Shaping an antibody interface against a phosphopantetheine binding protein

The target was a phosphopantetheine binding protein from Streptomycetaceae, possibly one domain of a larger protein. Its sequence was: MTAPMSSGPTLQEFTALCADILGVPELAPESNFFDEGGDSISAARLAVELDERWELQIDMFEIFTAANIHELHSGMSEALSVE

The binder was an antibody Fv with a heavy chain (HC) and a light chain (LC), each numbered sequentially here. It started as: VH: EVQLVESGGGLVQPGGSLRLSCAASGFTISSAVIHWVRQAPGKGLEWVAYIAPERGETSYADSVKGRFTISADTSKNTAYLQMNSLRAEDTAVYYCARTLIGSSWVMDYWGQGTLVTVSS VL: DIQMTQSPSSLSASVGDRVTITCRASQSIAFSLAWYQQKPGKAPKLLIYSASKLGSGVPSRFSGSRSGTDFTLTISSLQPEDFATYYCQQYLIAPFTFGQGTKVEIK

Modelled complex:
């Protein structure tokens, strides 16, 4: 199967994905997705990308309410481990 | 107990205005998203607008942009829908509904609805 | 806007029947799909969220599933209280569009 065996993005991969979607060169994991220029369209793209690449079920509400990218990733990683 | 109570509906002439209220109890609207959804007589559901008071974000259906304004007064725990330049096709029962933090963006509690009739 | 195409528009069924209602999204909505039940003169009630998760207090005879952009609501054994109109809704991106509804009537 793919590496890693955990079937999800690392924090670095996730942060890079967020940066790519937002069209910024880089992003701190402590940054809030919407403070850095995110909107409902970019949040929807993030949800679709996670579903398509890792089959992750992240709700738009979770994206809207996470304090920062690190917190959003942590919640997502916990959901994967419960599997 | 979570409740949403709509008020302000009534009969109005085309081109007129109405302001609908959605009074919330059992939760704080500043930590929720409030939606308006309407249903014309004998027809299906149509999403109208939302407000997320914490971030001040609003969004509108194309059919109402420029004519309707959603707002919230967190001190009164109430959301509003200001409807201007009303048309016959705006005739509907208007529901308010909420999505709470930690839930899906799904509308888990709905009010009873208030009827708006636009007729000459 | 994401269009939600629901079928059938209506159906007739008997108590005890297995009923299936489908909903197709015009583009990917991931799992951001809800099903609502509405009885005449009443506000809609949440049945299913996240495509397959039961809402609070919803009987287990209701279930939801997803295949790509095709979503299905199933009632495994129709009960008298299930005669109603059912709506799907995408909630990925505003406008949060609904399907046109499916009226389930007694045969």
């Amino acid at each position: 199967m793919t590496a890693p065996m955990s079937s999800g993005p690392t924090l670095q991969e996730f942060t890079a994905l967020c940066a790519d979607i937002l069209g910024v060169p880089e992003l701190a994991p402590e940054s809030n997705f919407f403070d850095e220029g995110g909107d409902s369209i970019s949040a929807a793209r993030l949800a679709v990308e996670l579903d398509e690449r890792w089959e992750l079920q992240i709700d738009m509400f979770e994206i809207f309410t996470a304090a920062n990218i690190h917190e959003l990733h942590s919640g997502m990683s916990e959901a994967l481990s419960v599997e | 107990e979570v409740q949403l109570v709509e008020s302000g509906g009534g009969l109005v002439q085309p081109g007129g205005s109405l302001r609908l209220s959605c009074a919330a109890s059992g939760f704080t609207i500043s930590s929720a998203v409030i939606h308006w959804v309407r249903q014309a007589p004998g027809k299906g559901l149509e999403w109208v607008a939302y407000i997320a008071p914490e971030r001040g974000e609003t969004s509108y259906a194309d059919s109402v942009k420029g004519r309707f304004t959603i707002s919230a007064d967190t001190s009164k725990n109430t959301a509003y829908l200001q409807m201007n330049s009303l048309r016959a096709e705006d005739t509907a029962v208007y529901y308010c509904a909420r999505t709470l933090i930690g839930s899906s963006w799904v509308m888990d509690y709905w009010g009873q609805g208030t009827l708006v009739t636009v007729s000459s | 806007d994401i269009q939600m195409t629901q079928s059938p528009s209506s159906l007739s069924a008997s108590v005890g029947d297995r009923v299936t209602i489908t909903c197709r999204a015009s583009q990917s909505i991931a799992f951001s799909l809800a099903w609502y039940q509405q009885k005449p003169g009443k506000a809609p009630k949440l049945l299913i969220y996240s495509a397959s998760k039961l809402g609070s207090g919803v009987p287990s005879r209701f279930s939801g599933s997803r295949s790509g952009t095709d979503f299905t609501l199933t009632i495994s054994s129709l009960q008298p209280e299930d005669f109603a109109t059912y709506y799907c809704q995408q909630y990925l991106i505003a406008p949060f569009t609904f399907g046109q509804g499916t009226k389930v009537e007694i045969k």

The site on the target included helical residues from Ser40 to Asp51, a loop carrying Gln57 and Asp59, and a largely hydrophobic helical stretch from Met60 to Thr65. All structures and binding changes described here were computed, and none was measured in the lab. Each variant was built on the best design so far and compared with it.

The first variant was HC Arg55→Tyr/LC Phe31→Val. Arg55, in CDR-H2, had hydrogen-bonded to target Asn32, while Phe31, in CDR-L1, had lain against target Gln57, Ile58 and Asp59. The pair was a non-event for predicted binding, and the starting design stayed. Tyr55 only grazed Phe64, and Val31 kept just Gln57, suggesting that the lost contacts were dispensable in this setting.

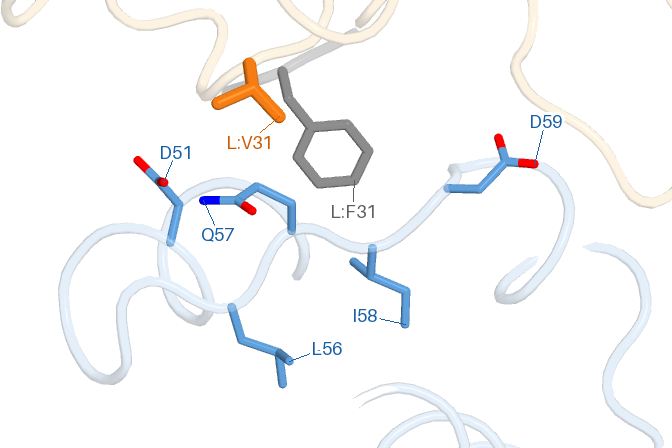
LC Phe31→Val near target Gln57, Ile58 and Asp59, with the old side chain gray, the new one orange and target residues blue. These views use one predicted model apiece and draw its polar contacts as dashes; only those that persist from model to model count as bonds in the text.

In HC Tyr50→Met/HC Thr99→Ser, the old tyrosine had brushed target Phe64, and the threonine, in CDR-H3, had rested on Phe61. With these replacements the binder was expected to bind equally well, and they were not kept. Neither new residue held a steady contact, but HC Glu57 gained a hydrogen bond to target Ser40, which may have compensated.

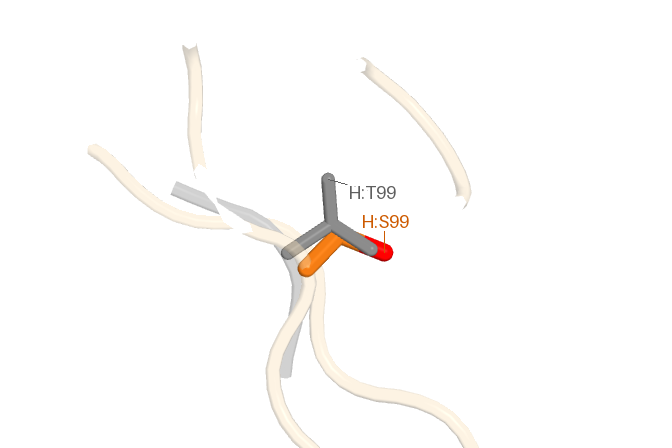
HC Thr99→Ser, with the old binder laid onto the new pose and no target residue close enough to draw.

HC Arg55→Ile/HC Ser104→Ile replaced the hydrogen-bond partners of target Asn32 and Asp59, respectively. This left modelled binding unchanged, so the starting design stood. Ile55 lay on Phe64, and Ile104 met Phe61 while bonding to Asp59 through the backbone. Extra hydrophobic contact was evidently no guarantee of a gain.

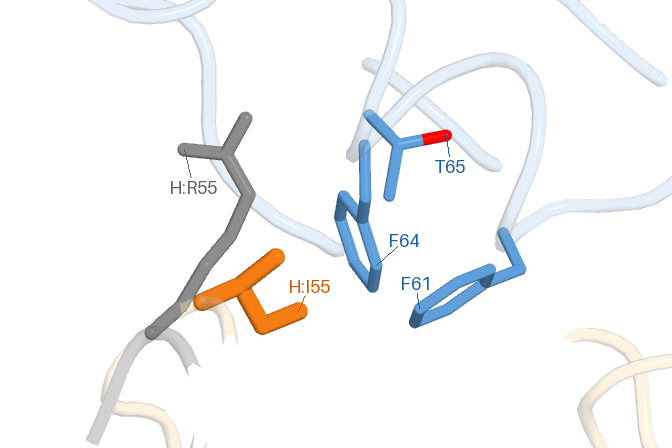
HC Arg55→Ile near target Phe61, Phe64 and Thr65, with the old binder laid onto the new pose.

HC Ile101→Val/HC Ser104→Gly shortened two CDR-H3 residues, the first touching target Phe61 and Thr65, the second bonded to Asp59. The predictions made this a neutral change, and it was set aside. Val101 retained Phe61, while Gly104 and HC Ser103 formed backbone hydrogen bonds with Asp59. The main chain seemed able to satisfy this aspartate without the serine hydroxyl.

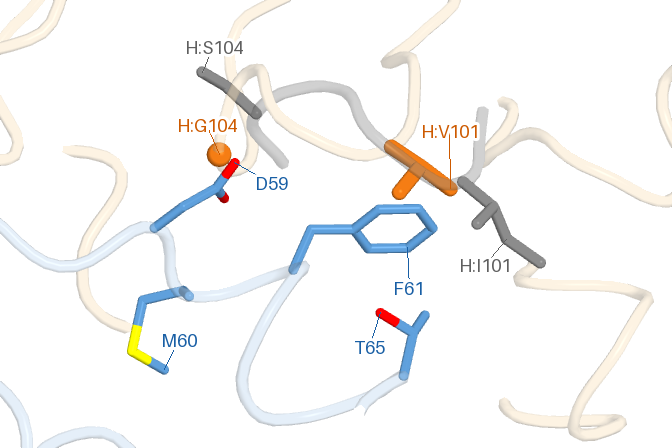
HC Ser104→Gly and HC Ile101→Val beside target Asp59, Met60, Phe61 and Thr65.

HC Ile101→Leu/LC Phe31→Leu again altered the isoleucine on target Phe61 and Thr65, along with the ring lying over Gln57 to Asp59. The resulting binder was predicted to bind worse and was dropped. It could not be placed reliably on the target, so contacts offered no explanation. Valine had been tolerated at both positions, hinting that leucine's shape fitted poorly at one or both.

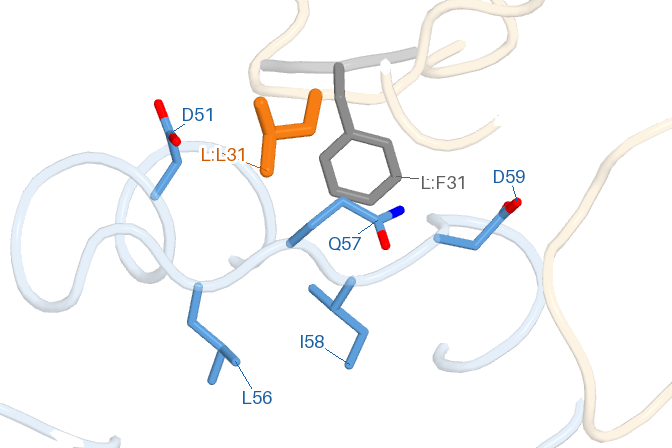
LC Phe31→Leu near target Asp51, Gln57, Ile58 and Asp59.

Next came HC Arg55→Gln/HC Thr99→Asn, at the residues that had bonded to target Asn32 and leaned on Phe61. These replacements strengthened predicted binding, and the variant became the best design so far. Gln55 settled against Phe64, and Asn99 only skimmed Phe61. The contacts did not explain the gain, since Ile55 had also reached Phe64 without benefit, and neither replacement was tested alone.

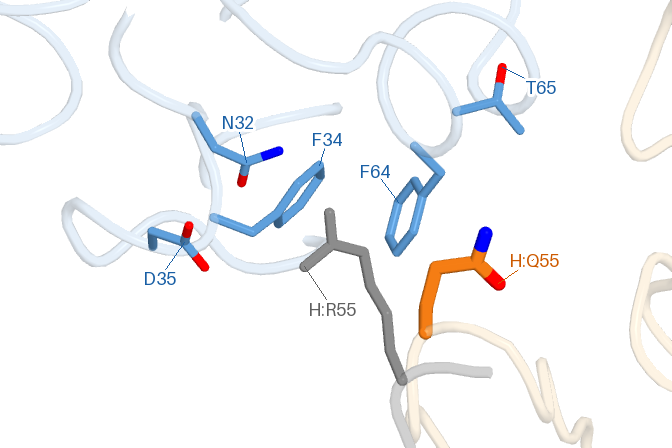
HC Arg55→Gln among target Asn32, Phe34, Phe64 and Thr65.

In HC Gly102→Met/LC Ile93→Asn, the glycine had been at the edge of target Phe61, and the CDR-L3 isoleucine had sat on Ala44. The pair was a large loss for computed binding and was discarded. No dependable pose emerged. Glycine permits tight turns that other residues strain, and asparagine is a poor partner for a nonpolar patch, so either could have been responsible.

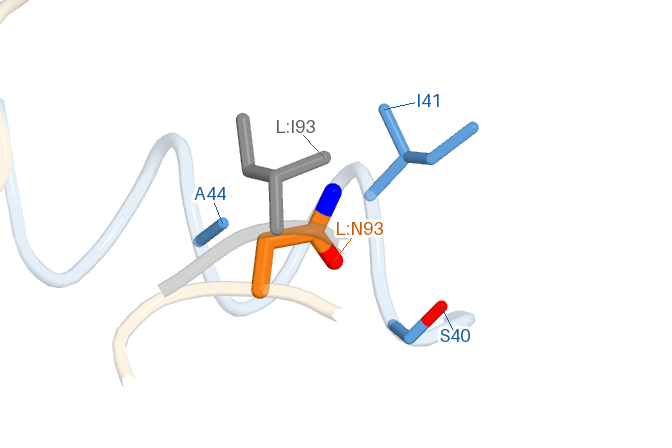
LC Ile93→Asn beside target Ser40, Ile41 and Ala44.

LC Ala30→Ser/LC Tyr91→Trp changed an alanine touching target Asp51 and a tyrosine in light contact with Asp59 and Met60. This binder was expected to bind worse and was not kept. Ser30 still met Asp51, Trp91 grazed only Met60, and LC Leu92 gained Val48, but HC Trp105 lost Phe64. The larger ring may have disturbed the neighbouring heavy-chain packing.

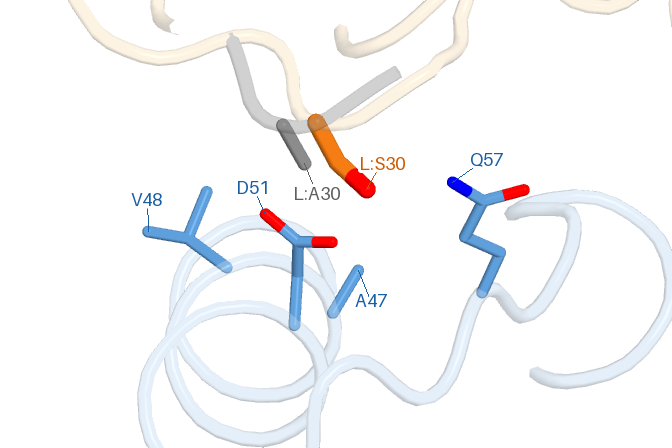
LC Ala30→Ser near target Ala47, Val48, Asp51 and Gln57.

HC Ser103→Lys/HC Trp105→Met lay wholly in CDR-H3. Ser103 had brushed target Asp59, Phe61 and Glu62, while Trp105 had covered Met60, Phe61 and Phe64 and made a backbone hydrogen bond to Asp59. The replacements strengthened modelled binding, giving a new best design so far. Both new residues kept the same partners, so the contacts left the gain unexplained. Lysine might have complemented the nearby acids, or flexible methionine might have fitted the hydrophobic patch more easily.

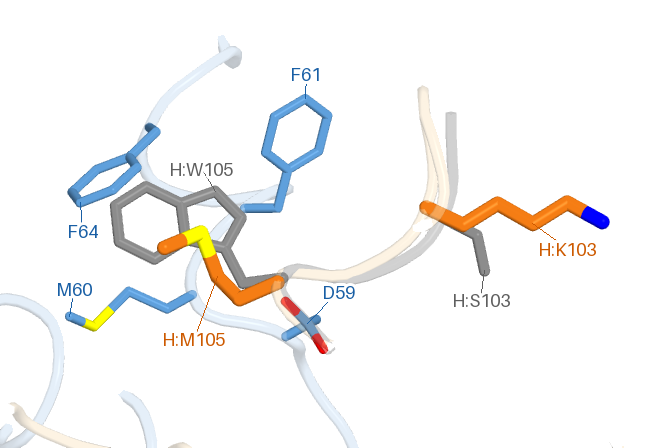
HC Trp105→Met and HC Ser103→Lys beside target Asp59, Met60, Phe61 and Phe64.

HC Lys103→Ser/LC Ile93→Leu reverted the lysine bordering target Asp59, Phe61 and Glu62 and reshaped the side chain on Ile41 and Ala44. This was a loss for predicted binding, so Lys103 and Ile93 stayed. Ser103 grazed only Asp59, and Leu93 moved to Ser40. LC Leu92 gained Met60, but HC Met105 lost Phe64. Either the missing charge or the altered hydrophobic fit could have accounted for the decline.

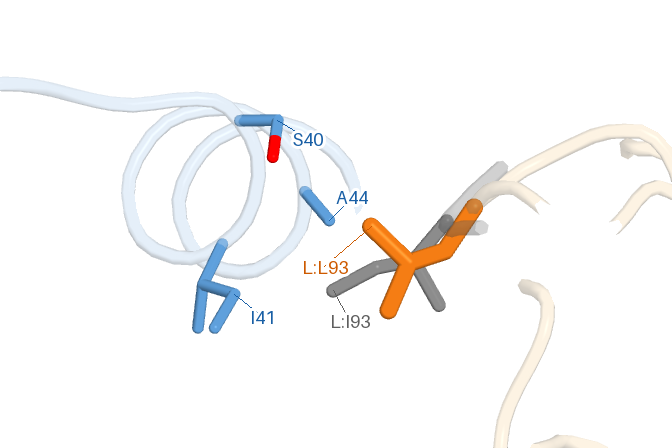
LC Ile93→Leu beside target Ser40, Ile41 and Ala44.

In HC Ser104→Tyr/LC Ala30→Asn, the serine had hydrogen-bonded to target Asp59 and the alanine had rested against Asp51. The binder was predicted to bind far worse and was set aside, having no trustworthy pose. Crowding at either position was plausible, although the earlier tolerance of Ile104 showed that position 104 did not simply require a tiny residue.

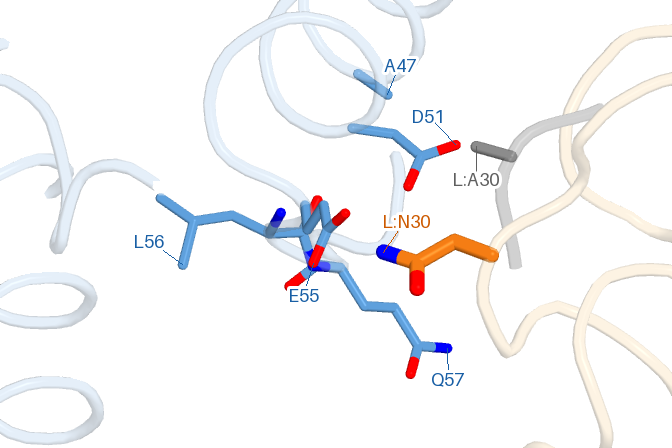
LC Ala30→Asn near target Ala47, Asp51, Glu55 and Gln57.

HC Ser104→Arg/LC Ala30→Gly replaced the same partners of target Asp59 and Asp51. It greatly weakened computed binding and was not carried forward. Again the placement was uncertain. Arginine beside an aspartate looked attractive on paper, but it may have been too long, or glycine may have loosened CDR-L1 and given up a useful methyl group.

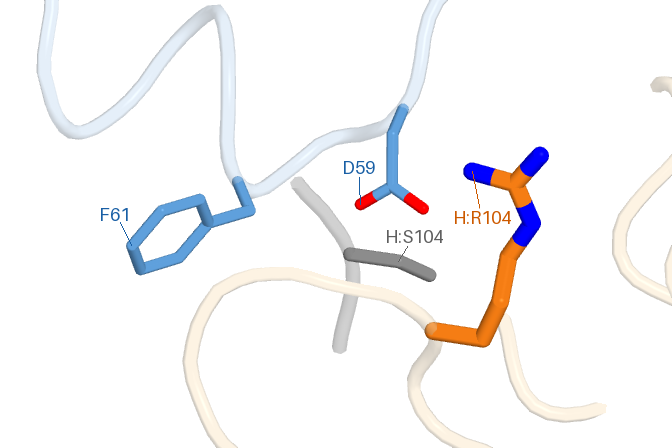
HC Ser104→Arg beside target Asp59 and Phe61.

HC Ala52→Phe/HC Met107→Ile changed residues in CDR-H2 and CDR-H3 that had made no lasting contact with the target. The pair was a large gain for predicted binding and became the best design so far. Phe52 reached target Phe61 and Thr65, Ile107 stayed out of contact, and LC Leu92 gained Met60. The new ring probably filled unused space beside Phe61, though an indirect contribution from Ile107 could not be excluded.

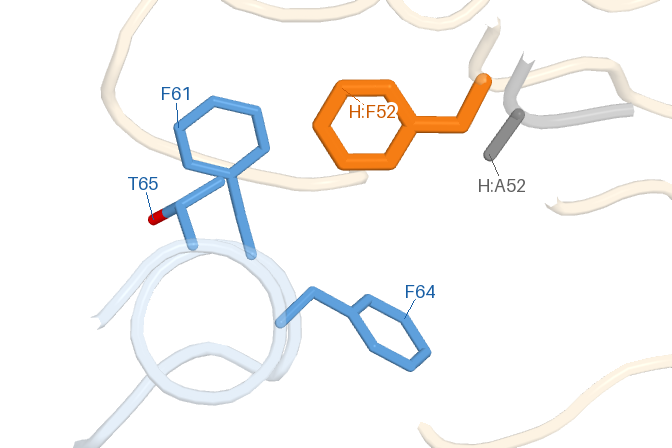
HC Ala52→Phe beside target Phe61, Phe64 and Thr65.

HC Lys103→Tyr/LC Ile93→Tyr replaced the lysine at the margin of target Asp59, Phe61 and Glu62 and the isoleucine on Ile41 and Ala44. This binder was expected to bind much worse and was dropped. Tyr103 lay against Asp59, Tyr93 kept Ala44 but not Ile41, and LC Leu92 lost Met60. A bulky ring may have unseated CDR-L3, and a positive charge near the target's acids was also gone.

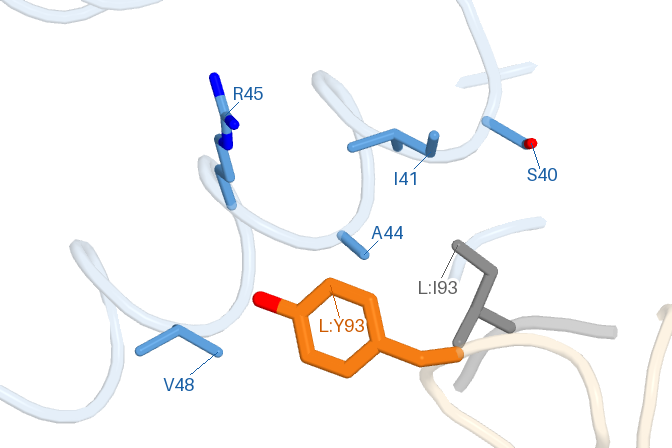
LC Ile93→Tyr near target Ile41, Ala44, Arg45 and Val48.

In HC Phe52→Lys/LC Phe31→Ile, the heavy-chain ring had contacted target Phe61 and Thr65, and the light-chain ring Asp51 and Gln57. The replacements sharply weakened modelled binding, so both rings stayed. Lys52 found no stable partner, Ile31 kept only Gln57, and the binder shifted. HC Val33 lost Phe61, and HC Met105 lost Met60 and its backbone bond to Asp59. Since Val31 had been tolerated earlier, a charge replacing the ring at 52 was the likelier cause.

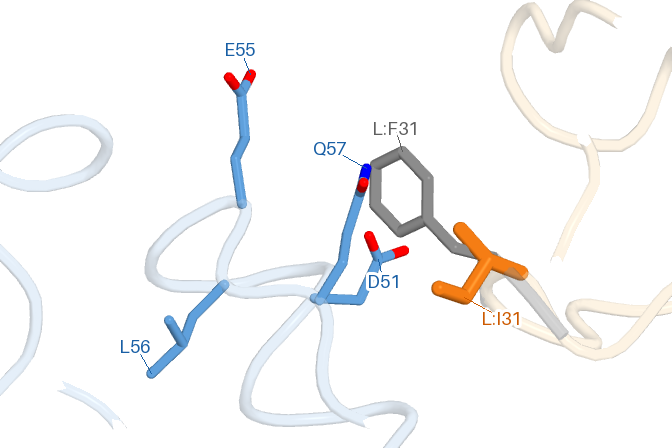
LC Phe31→Ile near target Asp51, Glu55, Leu56 and Gln57.

LC Lys53→Leu/LC Tyr91→Asp altered a CDR-L2 lysine that had skimmed target Gln57 and a CDR-L3 tyrosine that had skimmed Asp59 and Met60. It was a heavy loss for predicted binding and was discarded. Neither new residue engaged the target consistently, and HC Val33 lost Phe61. Making the binder more negative probably suited this acidic surface poorly, and Tyr91 may also have supported neighbouring loops.

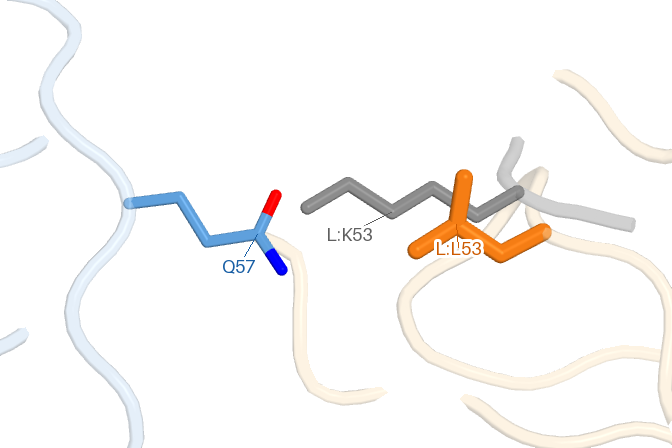
LC Lys53→Leu near target Gln57.

HC Gly102→Leu/LC Ala30→Asn enlarged the glycine bordering target Phe61 and the alanine against Asp51. The binder was predicted to bind far worse and was not kept. It had no reliable pose to inspect. Both positions had featured in earlier losses, consistent with tight local geometry, but neither was isolated.

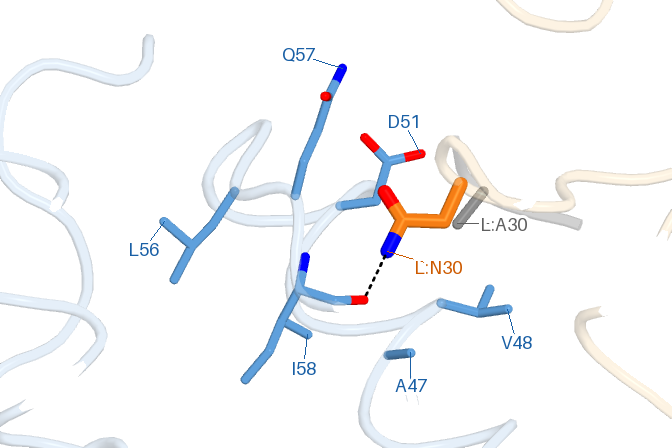
LC Ala30→Asn near target Ala47, Val48, Asp51 and Gln57.

The best design overall carried HC Ala52→Phe/Arg55→Gln/Thr99→Asn/Ser103→Lys/Trp105→Met/Met107→Ile, with the light chain unchanged. It was predicted to bind far better than the start, through a confidently modelled interface. Its sequence was: VH: EVQLVESGGGLVQPGGSLRLSCAASGFTISSAVIHWVRQAPGKGLEWVAYIFPEQGETSYADSVKGRFTISADTSKNTAYLQMNSLRAEDTAVYYCARNLIGKSMVIDYWGQGTLVTVSS VL: DIQMTQSPSSLSASVGDRVTITCRASQSIAFSLAWYQQKPGKAPKLLIYSASKLGSGVPSRFSGSRSGTDFTLTISSLQPEDFATYYCQQYLIAPFTFGQGTKVEIK

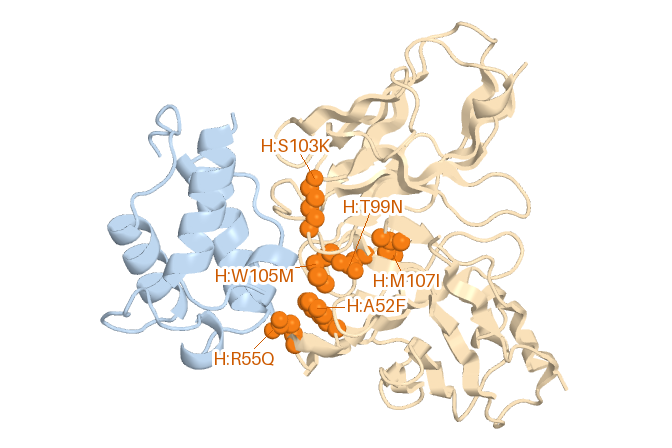
The final complex, with the target pale blue, the binder pale orange and side chains that differ from the start as orange spheres.

The predictions favored hydrophobic cover around target Phe61, supplied by HC Val33, an aromatic ring at HC 52, and HC Met105, which also spanned Met60 and Phe64. Target Asp59 was served by a hydrogen bond from HC Ser104 and a backbone bond from Met105, with Lys103 nearby. On the light chain, nonpolar Leu92 and Ile93 covered target Ile41, Ala44 and Met60, and Ser28 met Val48. Target Asp51 lay against LC Ala30 and formed a salt bridge with framework LC Arg66, while LC Phe31 bridged Asp51 and Gln57.

Because replacements came in pairs, the cautions were inferences. The predictions favored keeping glycine at HC 102, alanine at LC 30, tyrosine at LC 91 and isoleucine at LC 93. They argued against tyrosine or arginine at HC 104, a charge in place of HC Phe52, and added negative charge facing the target's acidic residues.